# Refining a nanobody against polyhydroxyalkanoic acid synthase

The starting design is a nanobody that sits against a largely hydrophobic patch of helices and loops on its target, polyhydroxyalkanoic acid synthase from Alphaproteobacteria (possibly one domain of it). All structures and binding changes here are computed predictions, not measurements.

Target sequence: MPKPLTLSIPHSLGRAEAKRRLVDGMGEARARLSTVAASVDDSWTDDRLNFRVVALAQTIAGHIDVLDDSVEMEVQLPWALALLADKIKNKVSRQGTLMLEKK

Starting nanobody: EVQLVESGGGLVQPGGSLRLSCAASGGNLYRRVTGWFRQAPGKEREFVAAIIPSASLTAYADSVKGRFTISADNSKNTAYLQMNSLKPEDTAVYYCAKMGSGGAADWGQGTLVTVSS

Residues are numbered sequentially along each chain, not by an antibody scheme. In CDR1, R31 hydrogen-bonds to the backbone of target T35 and touches target V36, R32 lies against target L56 and A57, and V33 meets target A80. In CDR2, A50, I52 and A59 gather around target L84, while A55 and T58 make backbone hydrogen bonds to target K91 and K87, respectively.

In CDR3, M99 covers target W79, A80 and L83, and both M99 and G100 make backbone hydrogen bonds to target Q58. Framework residues F37 and F47 rest on target W79 and L83, respectively.

Each variant is built from and compared with the parent sequence, the best design so far.

## 1. G103Y

G103Y, in CDR3, is predicted to be very harmful. The glycine only grazes target W79, and with tyrosine the nanobody has no reliable placement, so there are no new contacts to explain the loss. The starting design remains the parent sequence.

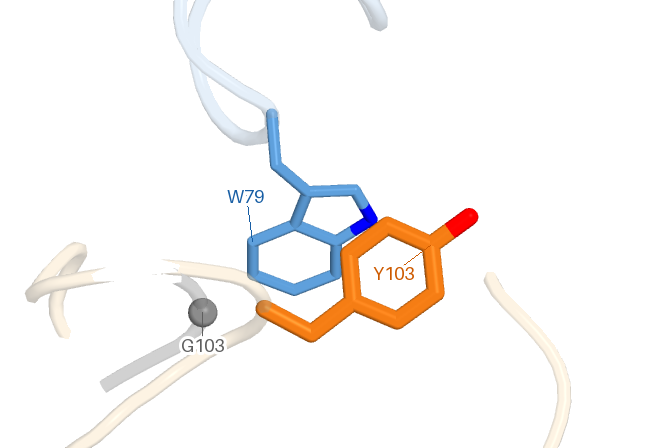
G103Y is overlaid on the earlier pose near target W79, with the old side chain gray, the new one orange and target residues blue. Only one of the repeated predictions is pictured each time, with dashes for its possible hydrogen bonds; the text follows the consensus of the predictions, so the two can differ.

## 2. G103L

Leucine at the same position, G103L, is also predicted to be very harmful and is dropped. The light touch on target W79 again gives way to an uncertain pose, suggesting that this sequence accommodates bulk poorly here.

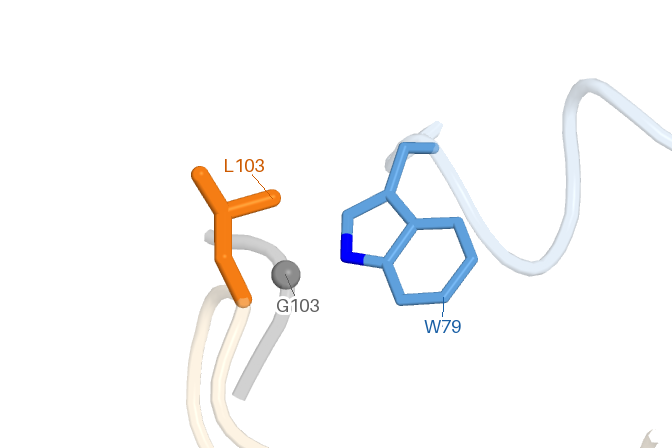
G103L is shown beside target W79.

## 3. R31Y+I52L

R31Y+I52L is predicted to be harmful and is not kept. In the parent sequence, R31 bonds to the backbone of target T35, and I52 bridges target L56 and L84. The variant cannot be placed with confidence, and either losing arginine's hydrogen bond or changing the branching at position 52 could be responsible.

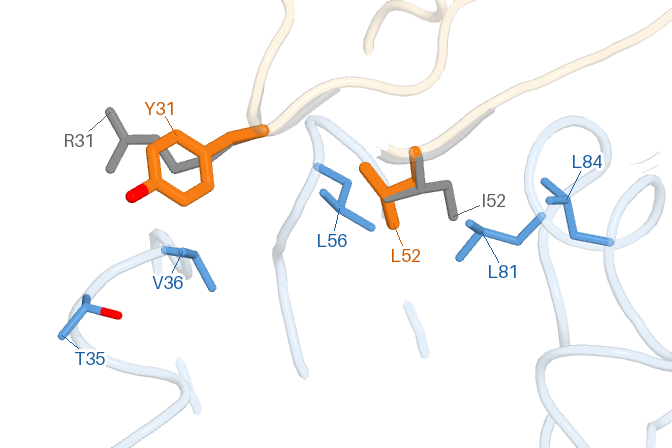
R31Y+I52L is overlaid on the earlier pose among target T35, V36, L56, L81 and L84.

## 4. R32F+G103Y

Together, R32F+G103Y is predicted to be helpful, and it becomes the parent sequence. F32 keeps arginine's contact with target A57 but not with L56, while Y103 now lies against target W79. Binder A50 gains contact with target L83, and binder M99 loses its backbone bond to target Q58.

The tyrosine that fares badly alone is thus acceptable alongside F32: a substitution's effect can depend on the surrounding sequence.

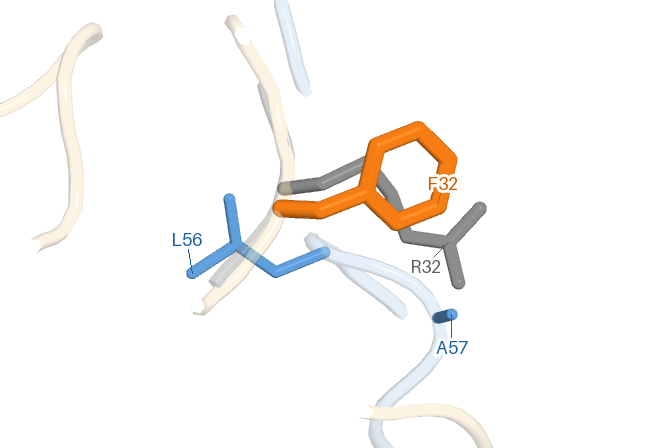
R32F is shown with target L56 and A57.

## 5. I52F+S54T+G102S

I52F+S54T+G102S is predicted to be very harmful, so the parent sequence stands. Binder S54 and G102 only brush the target, whereas I52 fits against target L56 and L84. No dependable pose emerges. A phenyl ring may crowd those leucines, but the three effects cannot be separated.

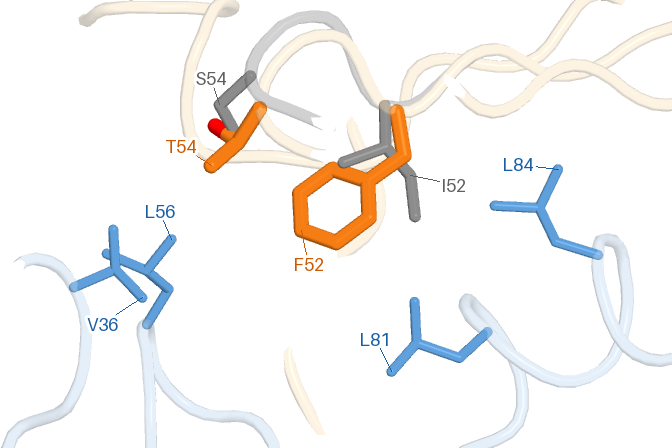
I52F and S54T are shown with target V36, L56, L81 and L84.

## 6. F32M+A50W+I52M

The combination F32M+A50W+I52M is predicted to be strongly harmful and is discarded. It changes the residues touching target A57, L56, L83 and L84, and leaves the pose unresolved. Tryptophan may be too large for alanine's place against the target helix, though it is not tested alone.

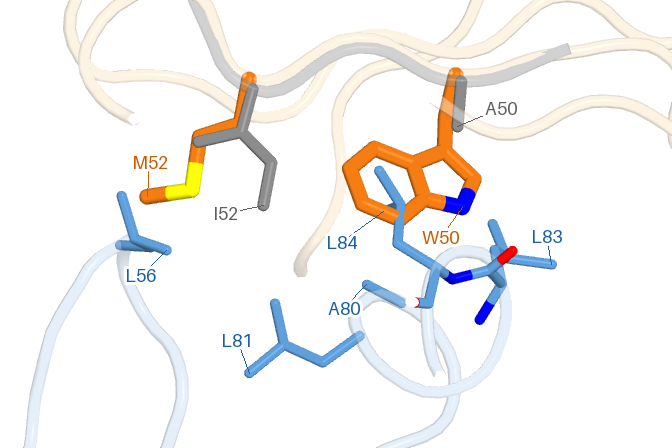
A50W and I52M are overlaid on the earlier pose near target L56, A80, L81, L83 and L84.

## 7. F32W+G100R+S101I

F32W+G100R+S101I is predicted to be very harmful and is set aside. In the parent sequence, F32 touches target A57, while G100 and S101 make backbone hydrogen bonds to target Q58 and A57. The variant has no convincing placement, perhaps because larger side chains disturb this close approach of the backbone.

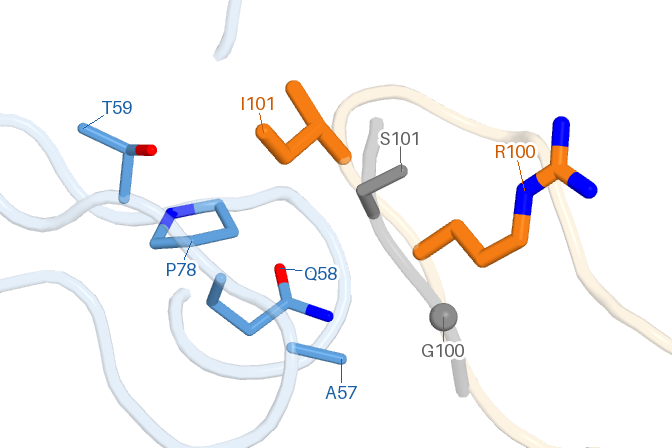
G100R and S101I are shown with target A57, Q58, T59 and P78.

## 8. Y103G

The reversion Y103G is predicted to be harmless, leaving binding about the same. Tyrosine's packing against target W79 is replaced by a backbone hydrogen bond to that residue. This variant is the starting design plus R32F alone, so R32F appears to supply the gain in variant 4, although its contacts do not show why. The parent sequence keeps Y103.

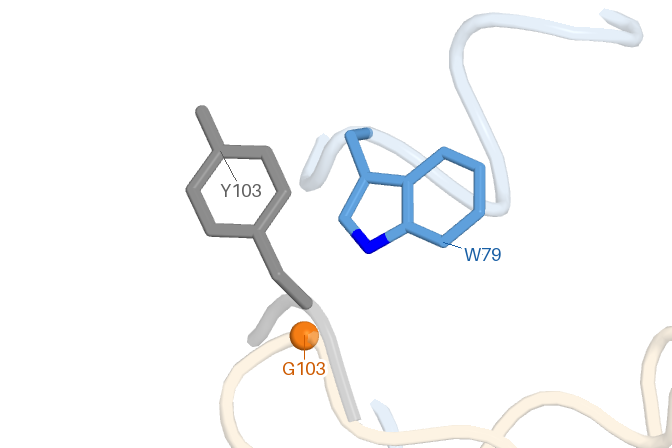
Y103G is shown beside target W79.

## 9. R31F+V33W

In CDR1, R31F+V33W is predicted to be very harmful and is not adopted. R31 by now only skims target T35, V36 and L56, while V33 sits against target A80. With both aromatics the pose is uncertain, possibly because tryptophan overfills valine's space.

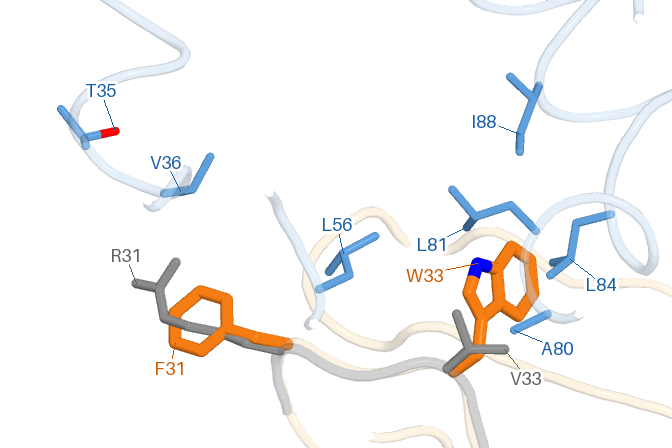
R31F+V33W is overlaid on the earlier pose among target T35, V36, L56, A80, L81, L84 and I88.

## 10. A59I

The single CDR2 substitution A59I is predicted to be very harmful, so alanine stays. Its methyl group rests on target L84, and isoleucine yields no trustworthy pose. The likely lesson is that a hydrophobic contact can leave little room for a larger, branched side chain.

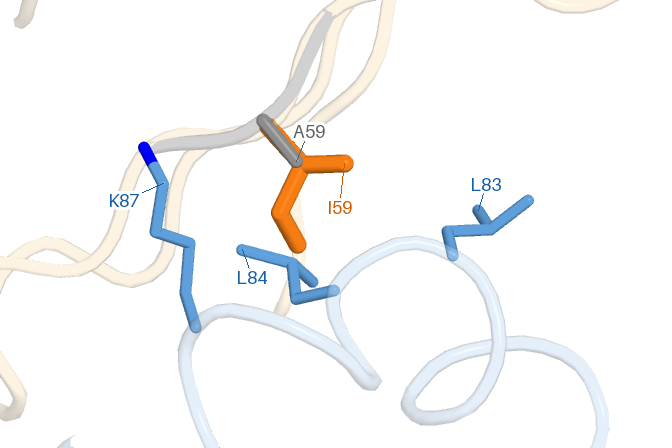
A59I is overlaid on the earlier pose beside target L83, L84 and K87.

## 11. I52T+G100L

I52T+G100L is predicted to be strongly harmful and is rejected. The nanobody cannot be positioned reliably. Threonine offers less nonpolar surface to target L56 and L84, and leucine restricts the backbone that bonds to target Q58, so either could contribute.

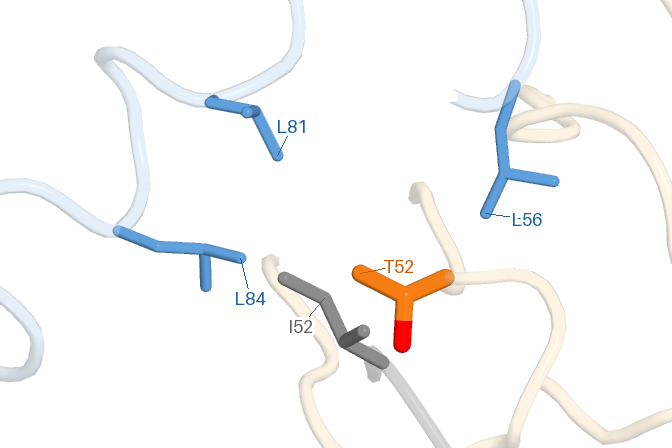
I52T is shown with target L56, L81 and L84.

## 12. A55F

A55F, in CDR2, is predicted to be helpful and joins the parent sequence. Alanine makes only glancing contact with target K91, but phenylalanine reaches target L33, V36 and L56. The ring probably helps by covering a hydrophobic cluster beyond alanine's reach. Elsewhere, binder R31 regains its bond to the backbone of target T35, and binder A50 loses contact with target L83.

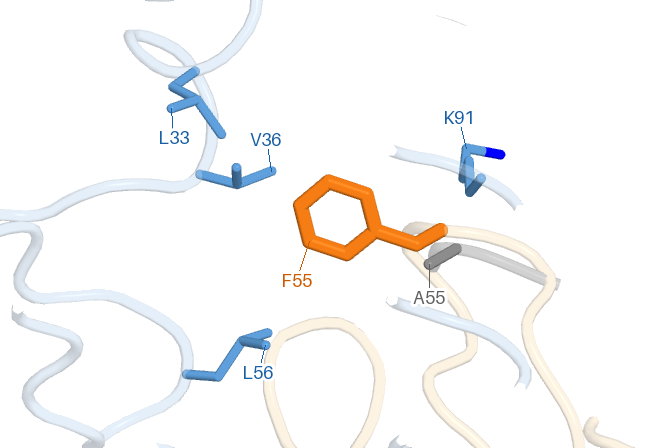
A55F is shown with target L33, V36, L56 and K91.

## 13. T58D+M99L+S101P

The set T58D+M99L+S101P is predicted to be helpful, and all three are carried forward. D58 keeps the backbone bond to target K87 and adds a salt bridge with it. L99 preserves methionine's packing against target W79 and A80 and restores the backbone bond to target Q58. P101, like serine, hardly meets target A57 and Q58, but may stiffen CDR3.

Binder V33 shifts from target A80 to L56, binder L57 gains contact with target K87, and binder F32 stops packing against target A57. The charge pair is a plausible contributor, but no substitution can be credited individually.

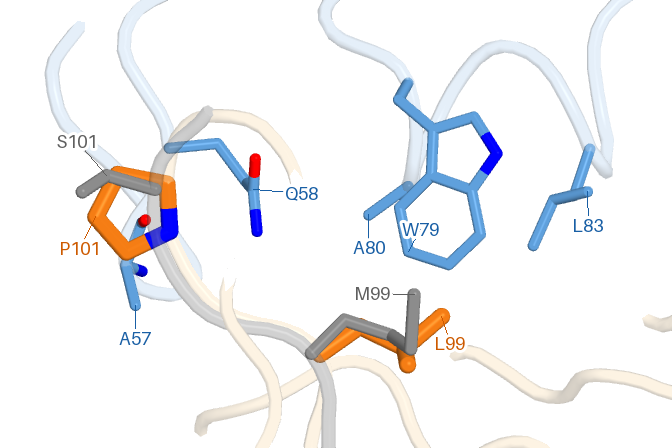
M99L and S101P are shown with target A57, Q58, W79, A80 and L83.

## 14. S54R+L99R

Introducing two arginines, S54R+L99R, is predicted to be very harmful, and neither is kept. S54 lies at the edge of target V36 and L56, and L99 covers target W79 and A80. The variant finds no clear pose, consistent with positive charge being a poor match for these nonpolar surfaces.

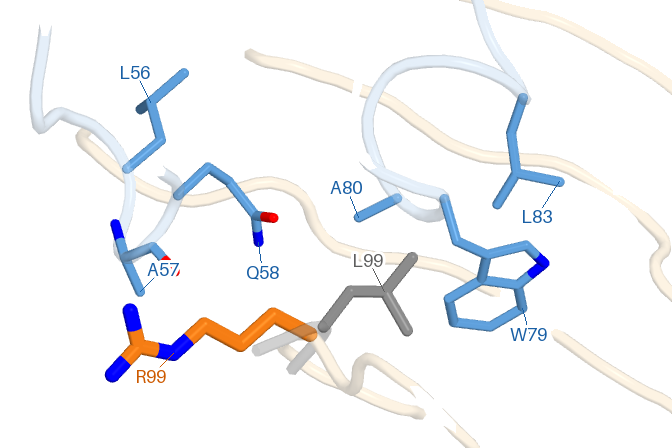
L99R is overlaid on the earlier pose among target L56, A57, Q58, W79, A80 and L83.

## 15. F32N+G102Q

F32N+G102Q is predicted to be harmless, with essentially no change, and the parent sequence stays. Before and after, both positions make only faint contact, 32 near target L56 and 102 near target W79. Binder G100 gains a backbone bond to target W79. At this stage, position 32 apparently does not need an aromatic ring.

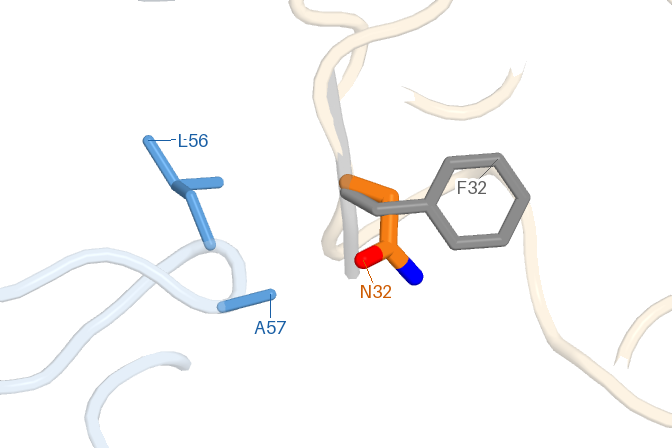
F32N is shown with target L56 and A57.

## 16. S54T+F55D+Y103T

S54T+F55D+Y103T is predicted to be harmful and is not retained. D55 forms a salt bridge with target K91 but gives up phenylalanine's backbone bond to it and its packing against target L33, V36 and L56. T54 has no lasting contact, and T103 merely grazes target W79. Binder F32 and A50 regain contact with target A57 and L83, while binder L57 loses contact with target K91.

Since removing Y103 is tolerated in variant 8, losing the F55 ring is the likeliest cause, though it is not isolated.

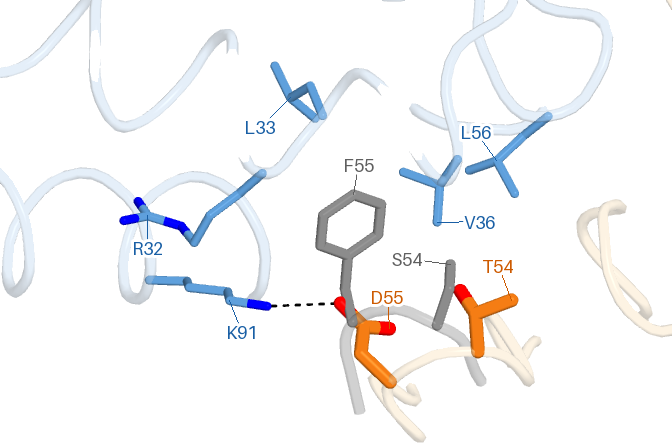
F55D and S54T are shown with target R32, L33, V36, L56 and K91.

## What this target wants from a binder

The best design is variant 13, carrying R32F+A55F+T58D+M99L+S101P+G103Y. It is predicted to bind far better than the start, with moderate confidence in the modelled interface.

Final sequence: EVQLVESGGGLVQPGGSLRLSCAASGGNLYRFVTGWFRQAPGKEREFVAAIIPSFSLDAYADSVKGRFTISADNSKNTAYLQMNSLKPEDTAVYYCAKLGPGYAADWGQGTLVTVSS

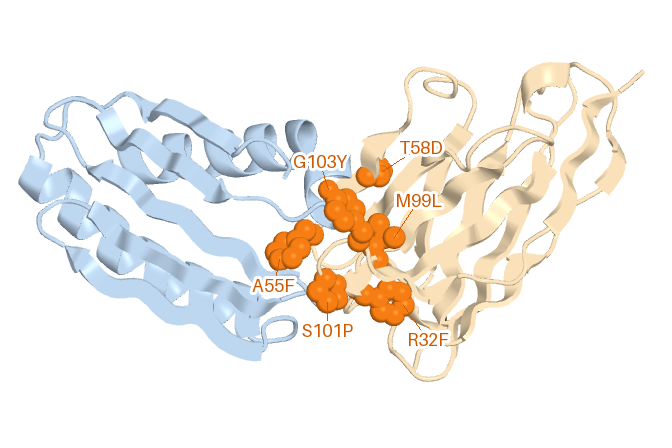
The final complex shows the target in pale blue and the binder in pale orange, with side chains that differ from the start as orange spheres.

The predictions favor a closely fitted hydrophobic face. Binder F55 covers target L33, V36 and L56, with binder V33 and I52 also meeting that L56. Binder I52, A50 and A59 surround target L84, binder F47 meets target L83, and binder F37 and L99 lie against target W79.

Polar contacts complete the favored interface: binder D58 pairs with target K87, binder R31 bonds to the backbone of target T35, and binder positions 99 and 100 make backbone bonds to target Q58. Replacing binder R32 with phenylalanine is favored, after which positions 32 and 103 show some tolerance.

The predictions argue against isoleucine at binder position 59 and against bulk at 103 while R32 remains. Less directly, from combined substitutions, they discourage replacing I52 or G100, putting tryptophan at 33 or 50, and placing charge at 54, 55 or 99.